User: A phenylalanine near the N-terminus is the only aromatic residue in a mostly helical site on large ribosomal subunit protein uL29c, from diatoms (Bacillariophyta). How does this antibody Fv meet that site?

Target: MSLPQFTDILSLSNVEISKAIIETETKLFNLRFKKATRQNLKSHEIKYAKRELAHLKTLLTLRLENAEQPE

Starting Fv: VH: QVQLVQSGAEVKKPGASVKVSCKASGYSVYKSQISWVRQAPGQGIEWMGWIISILDTTNYAQKVQGRVTMTTDRSTSTAYMDLRSLRSDDTAVYYCARQKVLDVDDDSGDSALDVWGQGTTVTVSS VL: DVVMTQSPLSLPVTLGQPASISCRSSQSLKYLSFPIGLNWFQQRPGQSPRRLIYKVSNRDSGVPDRFSGSGSGTDFTLKISRVEAEDVGFYYCMQHVEVPWTFGGGTKVEIK

Model: Every structure and binding effect here comes from predicted complexes and the scoring of their interfaces, not from measurement. Numbering is sequential along each chain, and antibody residues are marked VH or VL.

That phenylalanine, target Phe6, lies against VH Leu55, while VH Trp50 and VH Ile52 cover target Thr7. CDR-H3 reaches target Leu10, Ser11, Leu62, Arg63 and Asn66. CDR-L1 sits around target Leu12, and VL Lys55 forms a salt bridge with target Glu16. This design is the parent until a variant outscores it.

User: What happens with VH Lys31Gln and VH Leu102Thr?

Model: Predicted binding is much weaker. In the parent, VH Lys31 of CDR-H1 hydrogen-bonds to target Asn66, and VH Leu102 of CDR-H3 rests against target Leu62 and Asn66. The variant cannot be placed reliably, so its contacts are unknown. Losing either the charge or the nonpolar bulk could matter.

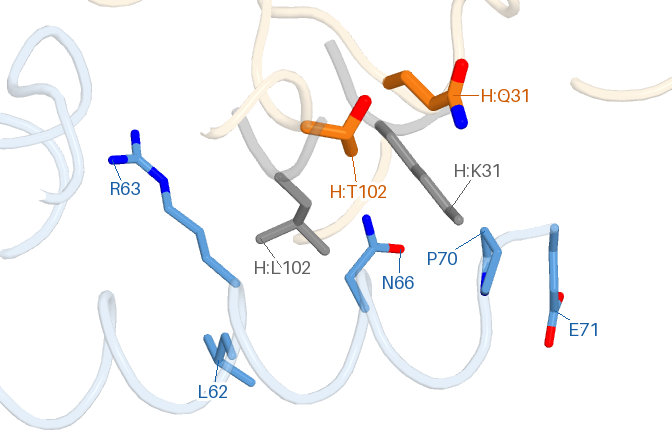
VH Lys31Gln and VH Leu102Thr laid onto the parent's pose, with old side chains gray, new ones orange, and target residues including Leu62, Arg63 and Asn66 blue. Throughout, dashed lines are the polar contacts of just the one model drawn; the text follows the consensus of the predictions, so the two can differ.

User: What about VH Asp106Asn with VH Gly109Thr?

Model: This variant is inferior by the score. Both CDR-H3 positions originally just graze the target. VH Asn106 gains hydrogen bonds to target Ser13 and Asn14, but VH Thr109 finds no lasting partner, and VL Pro35 leaves target Leu12. Added hydrogen bonds need not improve an interface.

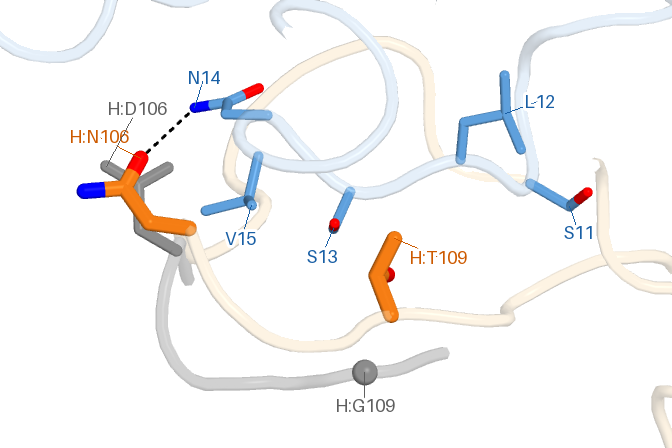
VH Asp106Asn and VH Gly109Thr beside target Ser11 through Val15.

User: And VH Leu55Asn with VH Leu102Phe?

Model: Predicted affinity decreases, and no dependable pose emerges. Polar asparagine may suit target Phe6 less well than the CDR-H2 leucine does, or a rigid ring may fit poorly by target Leu62 and Asn66. The effects cannot be separated.

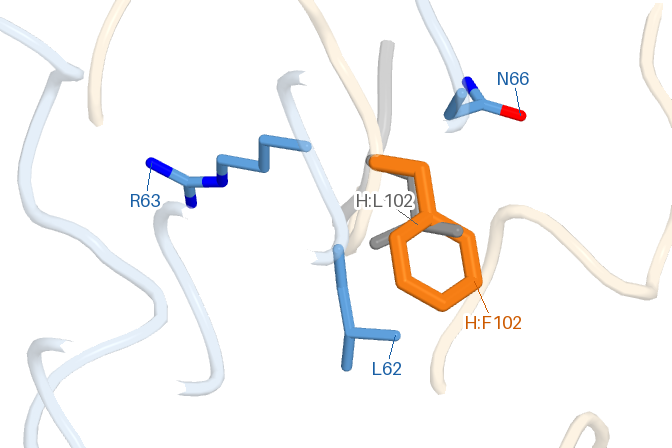
VH Leu102Phe with target Leu62, Arg63 and Asn66.

User: How do VH Asp103Gly and VH Asp110Tyr fare?

Model: Predicted binding is stronger, and this variant becomes the parent. Where VH Asp110 only brushes target Ser11, tyrosine lies against target Ser11, Ser13 and Arg63. VH Gly103 uses its backbone to keep a hydrogen bond to target Asn66. The pose shifts, bringing VH Asp105 onto target Asn14 and taking VH Val101 off target Leu10. The broad ring plausibly fills space that aspartate leaves open, though glycine's flexibility may also help.

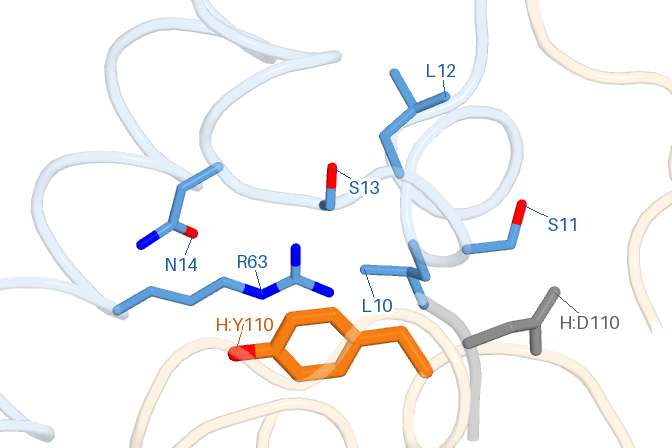
VH Asp110Tyr near target Ser11, Ser13 and Arg63, with the old binder laid onto the new pose.

User: What do VH Leu102Ser and VH Tyr110Asn do?

Model: They are predicted to destabilize the complex greatly. The parent's leucine and tyrosine both lean on target Arg63, and both become smaller and more polar. Lost packing is a likely cause, but the variant's pose is too uncertain to show it.

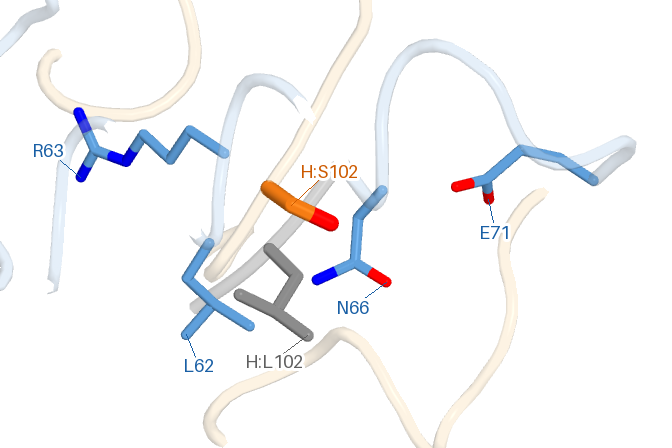
VH Leu102Ser with target Leu62, Arg63 and Asn66.

User: What about VL Phe34Val with VL Lys55Thr?

Model: Predicted affinity decreases. VL Phe34 in CDR-L1 contacts target Ile9 and Leu12, whereas valine meets target Glu16 and Ala20. In CDR-L2, threonine gives up lysine's salt bridge to target Glu16 and its hydrogen bond to the target Ser11 backbone. Either loss could outweigh the hydrogen bonds gained elsewhere.

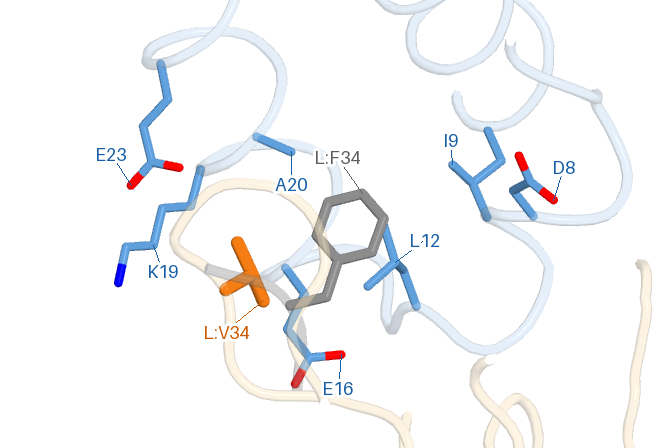
VL Phe34Val among target Ile9, Leu12, Glu16 and Ala20.

User: And VL Tyr31Phe with VL Ser33Gly?

Model: Predicted binding is about the same, so the parent stays. In CDR-L1, VL Tyr31 only skims target Asp8, while phenylalanine settles against target Asp8, Ile9 and Leu12. Glycine loses serine's hydrogen bond to target Glu23, so gain and loss may cancel.

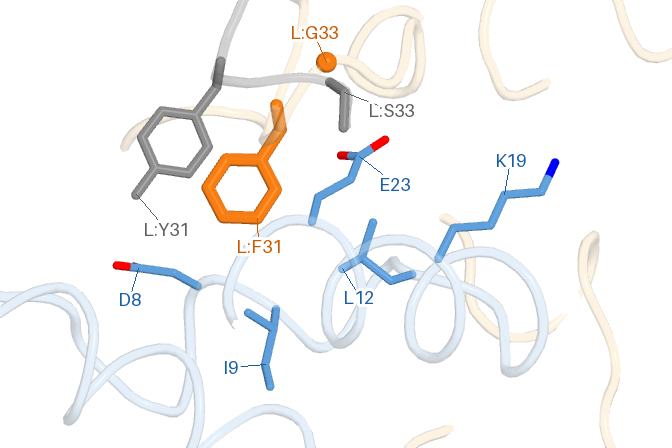
VL Tyr31Phe and VL Ser33Gly with target Asp8, Ile9, Leu12 and Glu23.

User: What comes of VH Tyr110Asp with VL Val97Leu?

Model: The variant is far inferior by the score. Aspartate keeps contact with target Ser11 but loses target Ser13 and Arg63. The pose shifts, and hydrogen bonds to target Asn66 disappear. VL Leu97 in CDR-L3 hardly reaches target Asp8, so the missing ring seems the likelier cause.

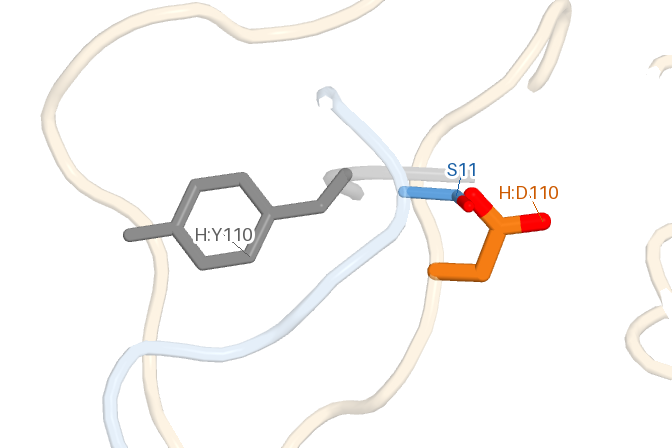
VH Tyr110Asp beside target Ser11, with the old binder laid onto the new pose.

User: How about VH Gln99Arg with VH Val104Thr?

Model: Predicted affinity increases, and both substitutions pass into the new parent. VH Gln99 has no persistent contact in the outgoing parent, while the longer arginine hydrogen-bonds to target Ser11. VH Thr104, like valine, stays at the fringe near target Glu71. Elsewhere, VL Tyr31 gains a hydrogen bond to target Glu52 and VL Ile36 meets target Ser11, although VH Gly103 loses its bond to target Asn66. Arginine's reach is a plausible explanation, but its effect is not isolated.

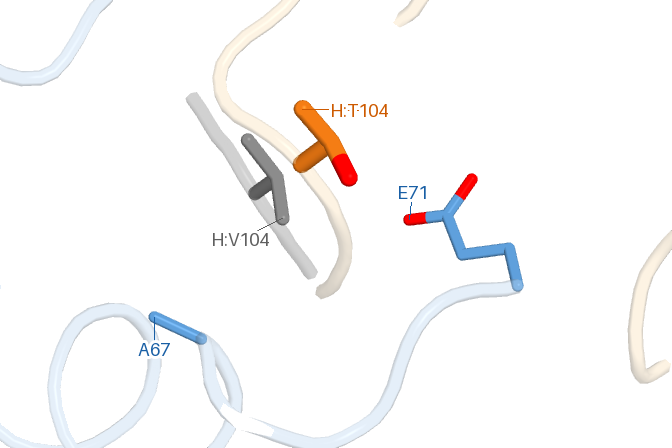
VH Val104Thr near target Ala67 and Glu71.

User: What happens with VL Tyr31Ile and VL Lys55Phe?

Model: Predicted binding is far weaker, with no trustworthy pose to inspect. Isoleucine cannot reproduce tyrosine's hydrogen bond to target Glu52, nor can phenylalanine form a salt bridge with target Glu16. These acidic residues may need polar partners.

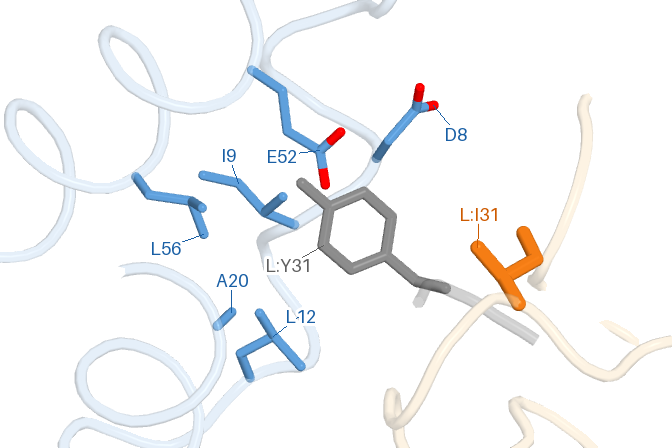
VL Tyr31Ile with target Asp8, Ile9, Leu12 and Glu52.

User: And VH Leu55Met with VL Tyr31Phe?

Model: Predicted affinity decreases sharply. Methionine still touches target Phe6, but VL Phe31 keeps only target Asp8, losing target Ile9, Leu12 and the bond to Glu52. The earlier, neutral variant containing VL Tyr31Phe has a parent without that bond, so the hydroxyl may matter only once it is engaged. Methionine could also contribute.

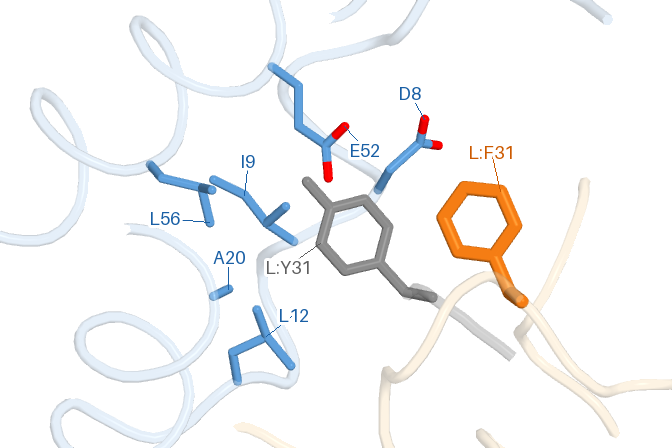
VL Tyr31Phe with target Asp8, Ile9, Leu12 and Glu52.

User: What do VH Leu55Asn and VH Tyr110Ser do?

Model: They are predicted to destabilize the complex. Asparagine lets go of target Phe6, and serine retains target Ser11 but not Arg63. VH Leu102 also comes off target Arg63. Reduced packing in either region could account for the result.

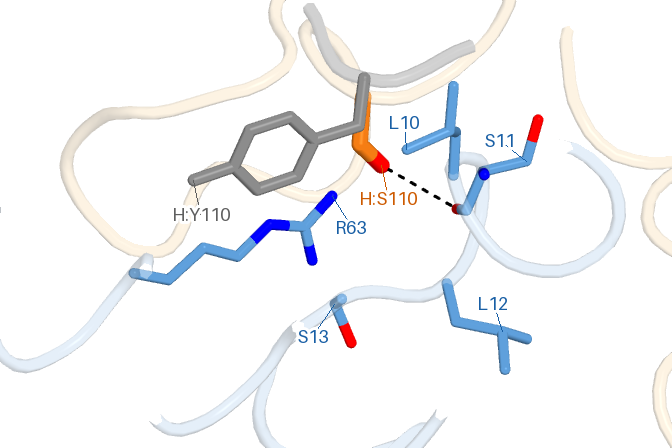
VH Tyr110Ser near target Ser11, Ser13 and Arg63.

User: How does VH Tyr110Asp fare with VL Val99Asp?

Model: Predicted binding is weaker. VL position 99 in CDR-L3 has no stable contact with either side chain. VH Asp110 loses target Arg63 and scarcely meets target Ser11, while VH Asp105 separates from target Asn14. An opposite charge near the arginine apparently does not replace the ring's packing.

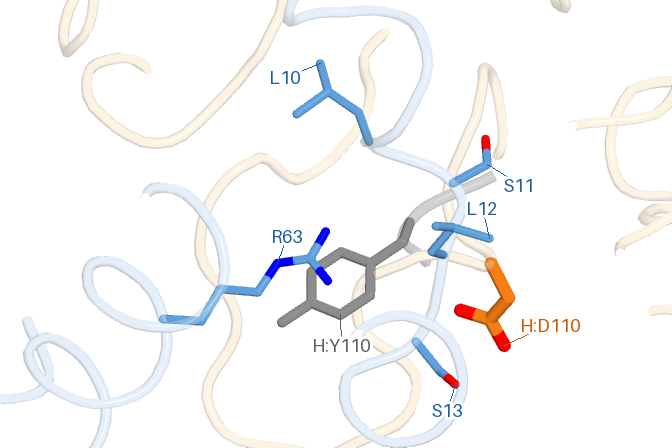
VH Tyr110Asp near target Leu10, Ser11 and Arg63.

User: What about VH Leu55Met with VH Arg99Leu?

Model: This variant is much inferior by the score. Leucine trades arginine's hydrogen bond to target Ser11 for packing against target Leu10 and Ser11, and VL Ile36 loses that serine. This suggests a polar partner suits the spot better. However, methionine appears in another large decline too, so it remains suspect despite keeping contact with target Phe6.

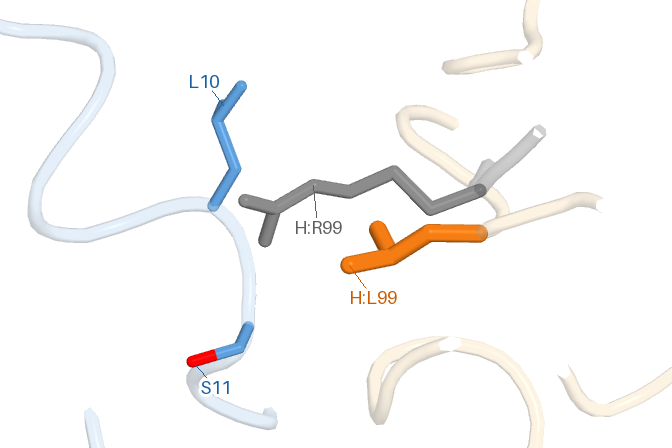
VH Arg99Leu beside target Leu10 and Ser11.

User: And VH Ser111His with VL Phe34Arg?

Model: Predicted affinity decreases. Histidine turns a marginal CDR-H3 contact with target Ser11 into packing and a hydrogen bond to its backbone. Arginine keeps target Leu12 and bonds to target Thr24, but gives up phenylalanine's spread across target Glu16, Lys19, Ala20 and Glu23. VL Tyr31 also loses packing. The new bonds seem not to repay the lost surface.

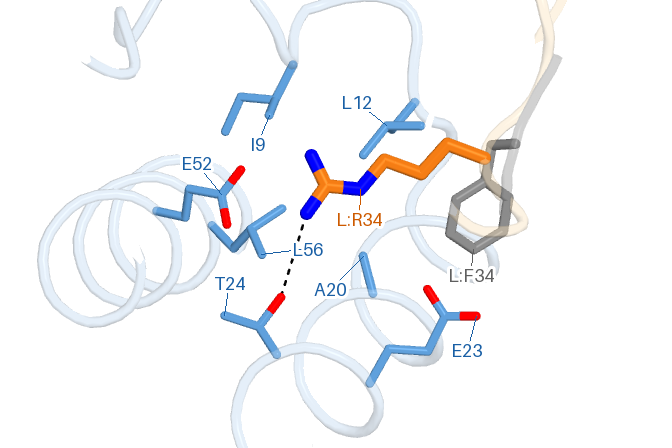
VL Phe34Arg among target Leu12, Ala20, Glu23 and Thr24.

User: What comes of VH Gly103Ala with VL Pro35Ser?

Model: The variant is level with the parent by the score and is not kept. Alanine, like glycine, only grazes the area of target Asn66, and neither residue at VL position 35 holds a contact. Such peripheral roles fit the lack of change.

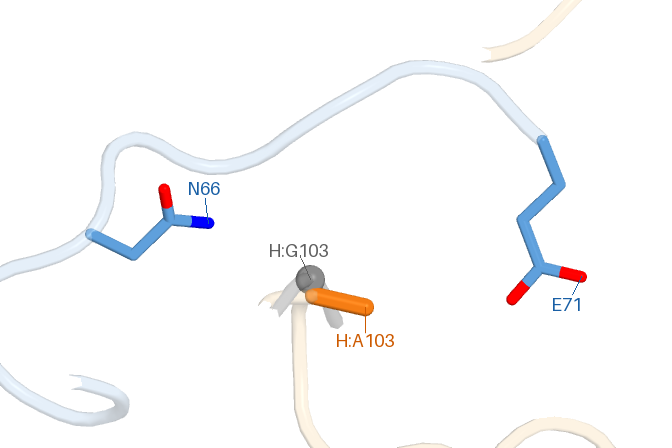
VH Gly103Ala near target Asn66 and Glu71.

User: How about VL Ile36Leu with VL Val97Phe?

Model: Predicted affinity is essentially unchanged, and the parent stays. Leucine keeps isoleucine's contact with target Ser11 and adds target Leu12, while phenylalanine loses valine's faint touch on target Asp8. The extra packing brings no evident net benefit.

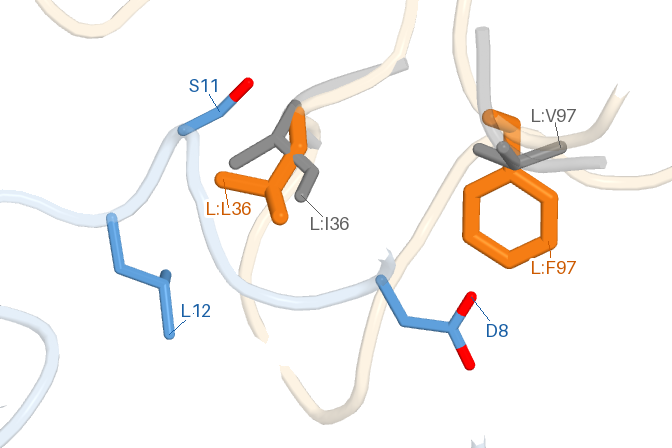
VL Ile36Leu and VL Val97Phe with target Asp8, Ser11 and Leu12.

User: Which design is best overall?

Model: It carries VH Gln99Arg, VH Asp103Gly, VH Val104Thr and VH Asp110Tyr, all in CDR-H3. It is far superior to the start by the score, and its interface is predicted with moderate confidence.

Final Fv: VH: QVQLVQSGAEVKKPGASVKVSCKASGYSVYKSQISWVRQAPGQGIEWMGWIISILDTTNYAQKVQGRVTMTTDRSTSTAYMDLRSLRSDDTAVYYCARRKVLGTDDDSGYSALDVWGQGTTVTVSS VL: DVVMTQSPLSLPVTLGQPASISCRSSQSLKYLSFPIGLNWFQQRPGQSPRRLIYKVSNRDSGVPDRFSGSGSGTDFTLKISRVEAEDVGFYYCMQHVEVPWTFGGGTKVEIK

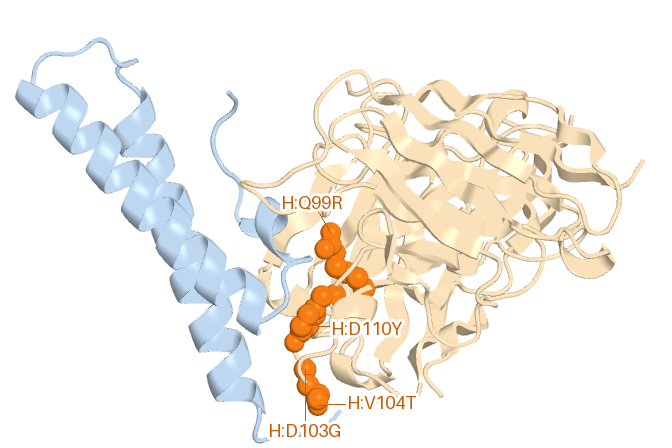
The whole final complex, with the target pale blue, the binder pale orange and side chains that differ from the start as orange spheres.

User: What does this target want from a binder?

Model: Because the substitutions come in pairs, preferences at single positions are inferences. The predictions favor tyrosine at VH 110, spanning target Ser11 and Arg63, and a long hydrogen-bond donor such as arginine at VH 99, reaching target Ser11. They favor keeping leucine at VH 55 against target Phe6 and at VH 102 against target Leu62, Arg63 and Asn66, with VH Lys31 bonding to that asparagine.

They also favor VL Tyr31 bonding to target Glu52, VL Phe34 covering the surface around target Leu12 and Ala20, and VL Lys55 pairing with target Glu16. Modest changes appear tolerated at VH 103, VL 35 and VL 36. The predictions disfavor replacing the contacting rings and leucines with small polar residues, removing the partners of target Glu16 and Glu52, and giving up broad packing for an extra hydrogen bond.